Designing a minibinder against a putative pre-16S rRNA nuclease

The target is a putative pre-16S rRNA nuclease from the Bacteroidota/Chlorobiota group, possibly a single domain of it. The site runs from loops near its N-terminus, across a short strand, to helices and a tail near its C-terminus. No binding measurements enter this account, and every structure and outcome is a computed prediction.

Target sequence: MVLPLALVDARPRIAAVDVGRRRIGVAVTDPLRLFARAVGTFPAPVALAELRKIHEADGIETVVVGWPLTPEGTEGEAVARTKPFISRIRKALPGVEVQVQDERFSTKRAQQALIAHGVGRKKRRKAQGQVDAAAAAVILQDWLADQGEG

Starting binder, 64 residues: SKEFEEFLERIKKMSPEELLETHDKLIKGRLGLSPSEQRKVIKELRKGFRKHPEEVIIIPLNNQ

The binder meets the target with its second and third helices. Each candidate is made from the best design so far and compared with it.

Relative to the starting design, H23N is predicted to make a far poorer binder. His23, in the second helix, hydrogen bonds to target Asp30 and rests against both that residue and target Phe35. Asparagine keeps only the Phe35 contact, and binder Ile27 loses touch with target Leu32. The shorter amide probably cannot replace a ring that offers both a polar partner and a flat surface. Histidine stays.

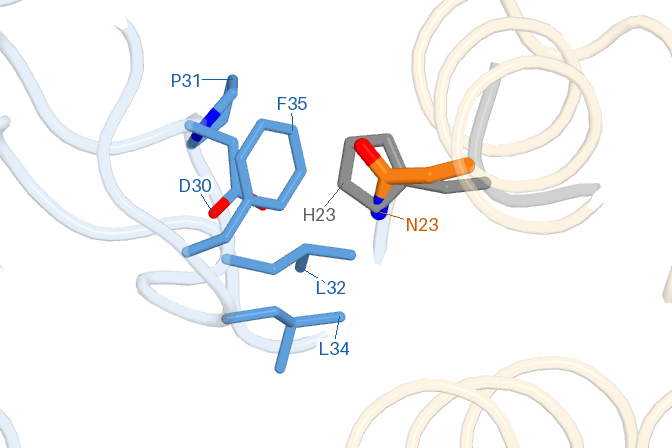
H23N near target Asp30, Leu32 and Phe35, with the old side chain gray, the new one orange and target residues blue. Only one of the repeated predictions is pictured each time, with dashes for its possible hydrogen bonds; a bond that most other predictions lack is treated as absent in the text.

Predicted engagement of the target wanes with Q38H+I57T, both in the third helix. Gln38 hydrogen bonds to the backbone of target Val8, which histidine only grazes, and the binder's hold on target Leu7 lapses. Ile57 lies against target Ala137 and Val138, whereas threonine meets Ala36 and Ala137. A smaller, polar side chain may suit that nonpolar patch less well, but either substitution could be responsible. Both are dropped.

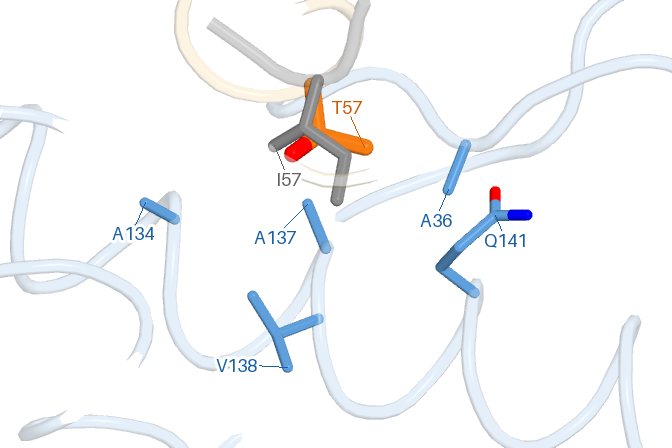
I57T beside target Ala36, Ala137 and Val138.

Introduced into this binder, P53A improves predicted binding. Proline and alanine both lie against target Gln141, while binder Glu54 and Ile59 lose contacts, so the interface does not explain the gain. Position 53 is inside the third helix, and alanine may help by restoring the backbone amide hydrogen that proline lacks. This becomes the best design so far.

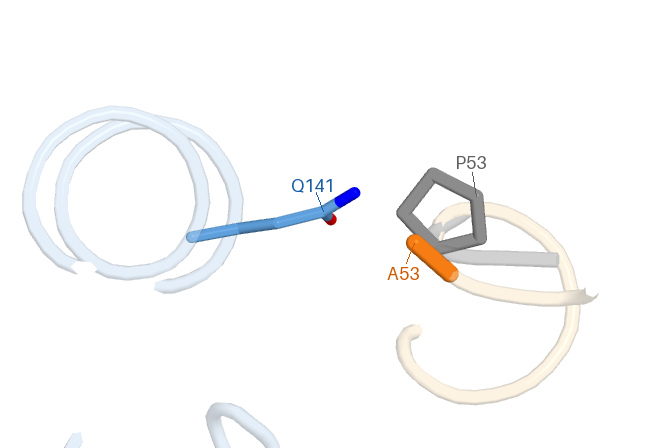
P53A beside target Gln141.

Per the model, binding after V56I moves neither up nor down. Both valine and isoleucine reach from the third helix to target Phe35, and the extra carbon finds no new partner. Valine is retained.

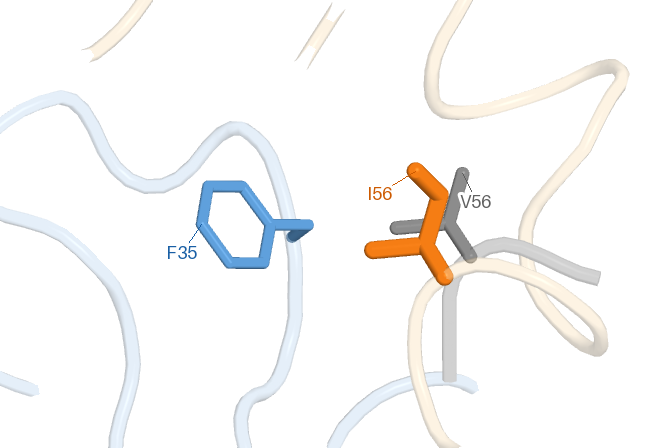
V56I beside target Phe35.

I58K yields a binder predicted to be about equivalent. Ile58, late in the third helix, touches target Ala113, Leu114 and His117. Lysine gives up Leu114 but keeps the others, presumably using its hydrocarbon stem while the charge stays in solvent. It is not carried forward.

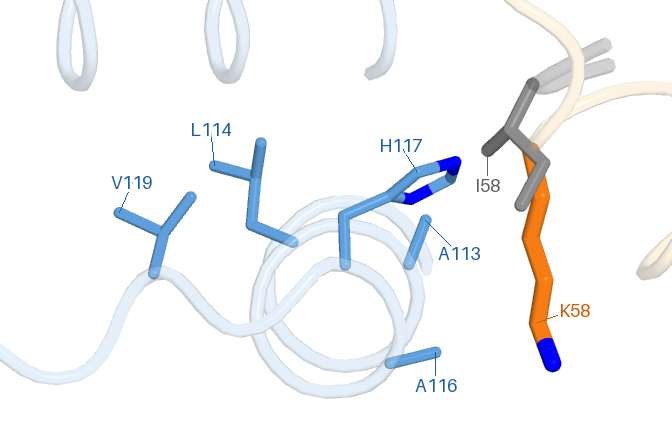
I58K near target Ala113, Leu114 and His117.

With P35F+R50T, predicted engagement falls sharply. Binder Pro35, at the start of the third helix, had touched target Val8, and Arg50 had hydrogen bonded to the backbone of target Gly150. The model cannot place this variant reliably, so its contacts are unknown. A bulky ring at 35 or a helix-disfavoring threonine at 50 could each be at fault, and both are discarded.

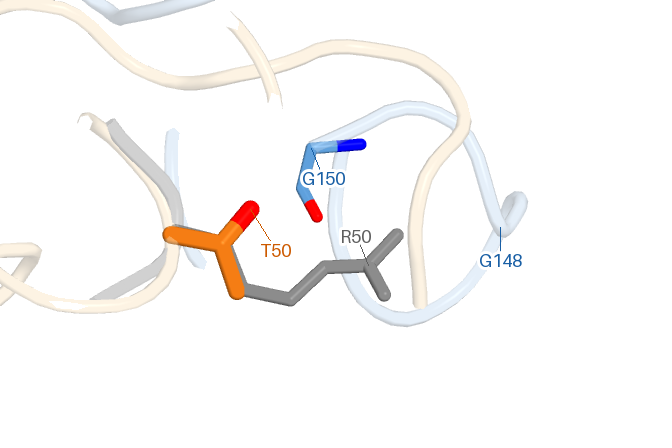
R50T near target Gly148 and Gly150, with the variant laid onto the earlier design's pose.

L20D severely impairs predicted binding. Leu20, in the second helix, lies against target Phe35, and with aspartate no dependable arrangement of the complex emerges. The likely cost is a carboxylate stripped of water beside an aromatic ring, though the binder's own fold could also suffer. Leucine stays.

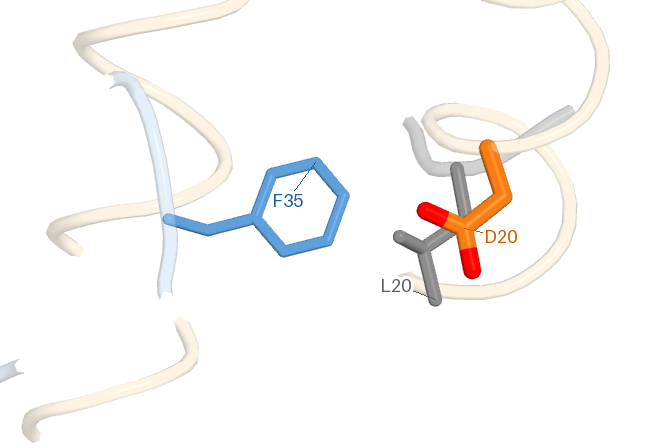
L20D near target Phe35, with the variant laid onto the earlier design's pose.

After N62I, modelled binding moves upward. Asn62, at the end of the third helix, only brushes target Lys123. Isoleucine settles against target His117, and neighboring binder Leu61 picks up target Ala38 and Ala134. A nonpolar side chain seems to seat this end of the helix more closely. The substitution joins P53A in the best design so far.

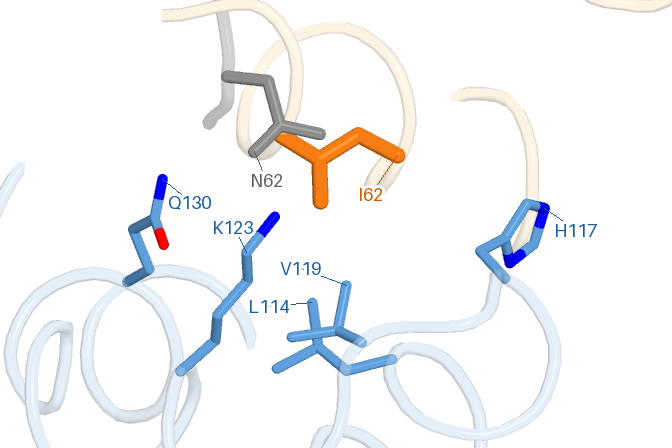
N62I near target His117 and Lys123.

F49L gives a binder of about the same predicted strength. From the middle of the third helix, leucine covers target Leu34 and Phe35 as phenylalanine does, suggesting that nonpolar bulk matters more than aromaticity. Binder Arg46 and Arg50 lose backbone hydrogen bonds to target Glu149 and Gly150 with no evident net penalty. Phe49 is kept.

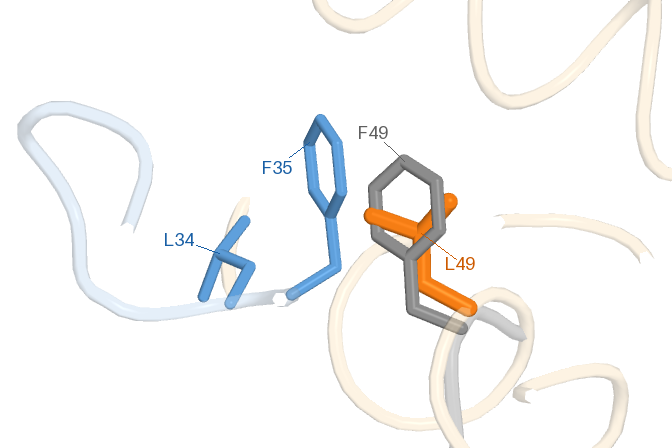
F49L beside target Leu34 and Phe35.

Predicted engagement persists essentially unchanged with P35E. Glutamate touches target Val8 as proline does, so proline is not essential at the head of this helix, although that says little about the phenylalanine tried earlier. Pro35 remains.

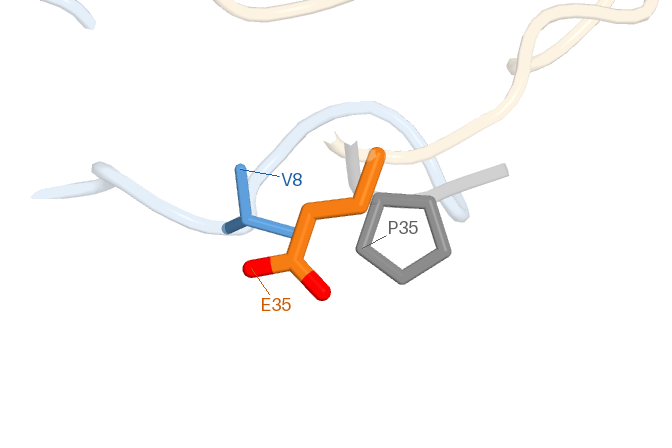
P35E beside target Val8.

In this binder, E54D impairs predicted binding. Glu54, in the third helix, forms a salt bridge with target Arg109. Aspartate preserves it and even adds a contact with target Ala113, so the contacts do not account for the decline. Aspartate's weaker preference for helices is a plausible cause, and the substitution is dropped.

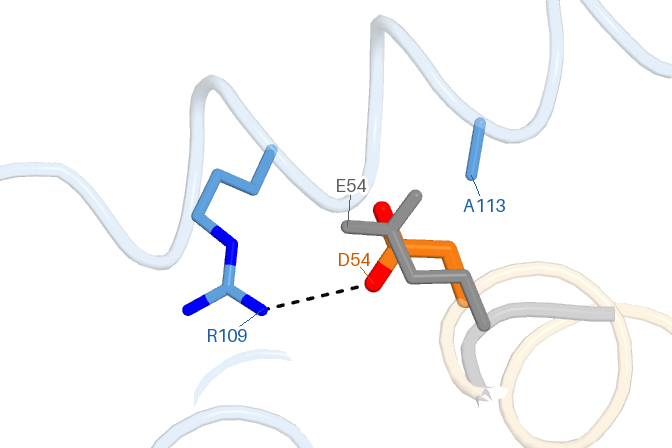
E54D near target Arg109 and Ala113.

The model shows no appreciable shift in binding after R39K. Arg39, early in the third helix, touches target Val8 and forms a salt bridge with target Asp9, while lysine only skims them. That ion pair appears to contribute little, perhaps because water competes for it. Arginine is retained.

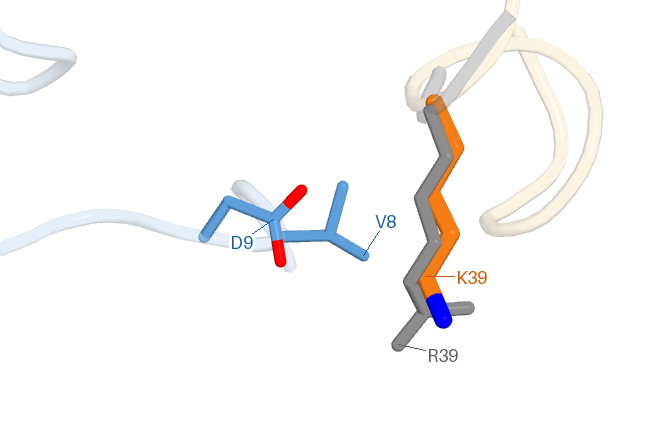
R39K near target Val8 and Asp9.

I62L makes a predicted equal of the best design so far. Leucine trades target His117 for Leu114 and Val119, so the helix end seems able to use either neighboring surface with a nonpolar side chain. Ile62 stays.

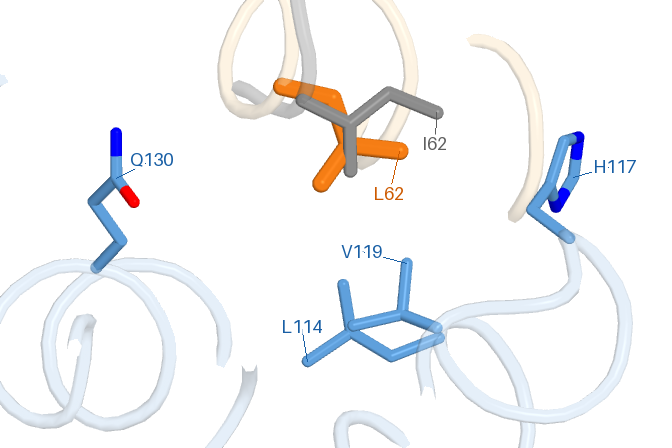
I62L near target Leu114, His117 and Val119.

Modelled engagement holds steady with Q38K. Lysine exchanges glutamine's hydrogen bond to the backbone of target Val8 for a salt bridge with target Asp9, and binder Leu26 and Ile27 let go of target Leu7. The new ion pair may offset those losses. This hints that I57T caused the earlier decline, though histidine at 38 was never tried alone. Gln38 is kept.

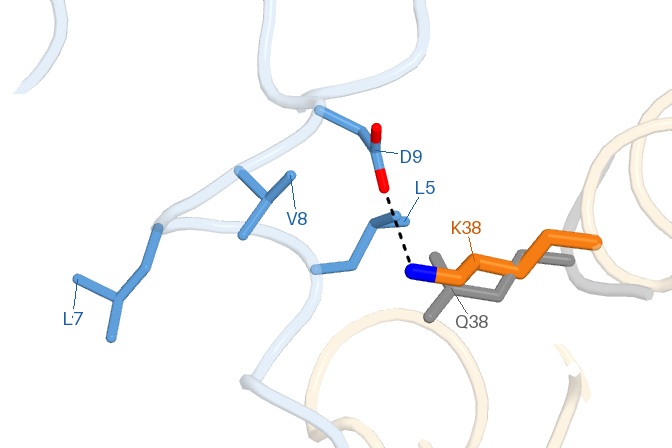
Q38K near target Leu7, Val8 and Asp9.

Introduced together, H23E+R50K impair predicted binding. Glutamate replaces histidine's hydrogen bond to target Asp30 with a nearby like charge, and touches target Leu34 in place of Phe35. Lysine loses arginine's hydrogen bonds to the backbone of target Gly148 and Gly150, hardly reaching Glu149. Given H23N, position 23 is the likelier cause, but this pair cannot settle it. Neither is adopted.

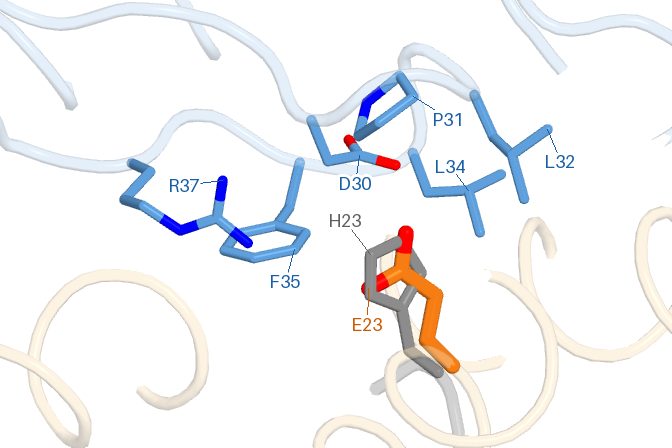
H23E near target Asp30, Leu34 and Phe35.

Per the model, binding after E54L+P60L moves upward. Leu54 gives up the salt bridge and only grazes target Arg109 and Val138. Pro60, late in the third helix, has no consistent partner, whereas Leu60 lies against target Phe35 and Arg37. Binder Gln64 gains a hydrogen bond to the backbone of target Ala38, while binder Leu61 loses one to target Gln130. Added nonpolar contact and a more regular helix could both contribute, and neither substitution is tested alone. Both enter the best design so far.

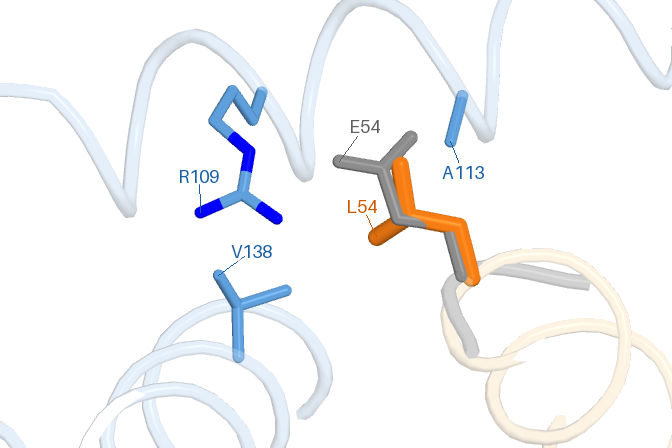
E54L near target Arg109 and Val138.

Against that design, I58V is predicted to be an equivalent binder. Valine still reaches target Ala113, Leu114 and His117, so the smaller branched side chain apparently suffices. Isoleucine is retained.

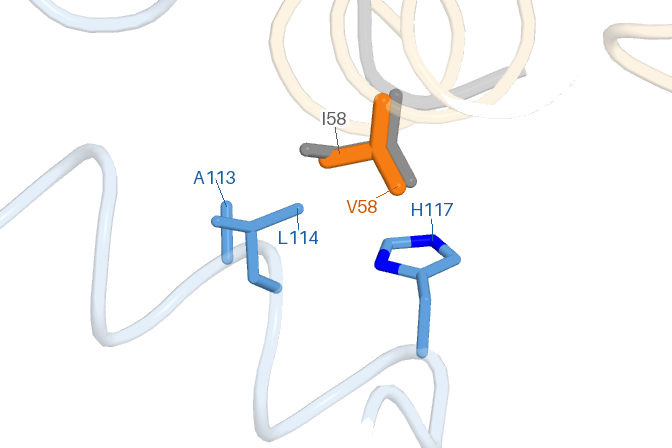
I58V beside target Ala113, Leu114 and His117.

The best design overall carries P53A+E54L+P60L+N62I. It is predicted to bind far better than the start, and its interface is modelled with confidence.

Final sequence: SKEFEEFLERIKKMSPEELLETHDKLIKGRLGLSPSEQRKVIKELRKGFRKHALEVIIILLINQ

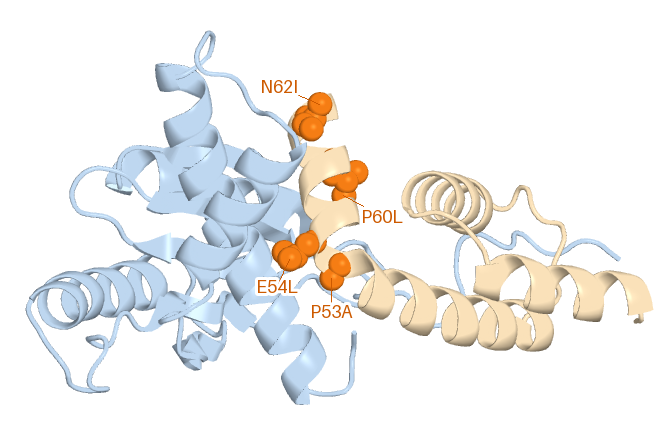
The final complex, with the target pale blue, the binder pale orange and side chains that differ from the start as orange spheres.

The predictions favor a nonpolar surround for target Leu34 and Phe35, supplied by binder positions 20, 49, 56 and 60. They favor leucine over aspartate at 20, while allowing phenylalanine or leucine at 49 and valine or isoleucine at 56. Beside this cluster they favor histidine at 23, hydrogen bonded to target Asp30, and argue against asparagine and probably an acid there.

Along the target's helices, the predictions favor keeping isoleucine at 57 and placing isoleucine or leucine at 62, although Ile62 makes no steady contact in the final model. Position 58 is permissive, as are 35, 38 and 39 for the polar replacements tried singly, and no individual salt bridge appears essential. Finally, they favor helix-forming residues in the latter part of the third helix, with alanine at 53 and the leucine pair at 54 and 60, avoiding aspartate at 54 and internal prolines.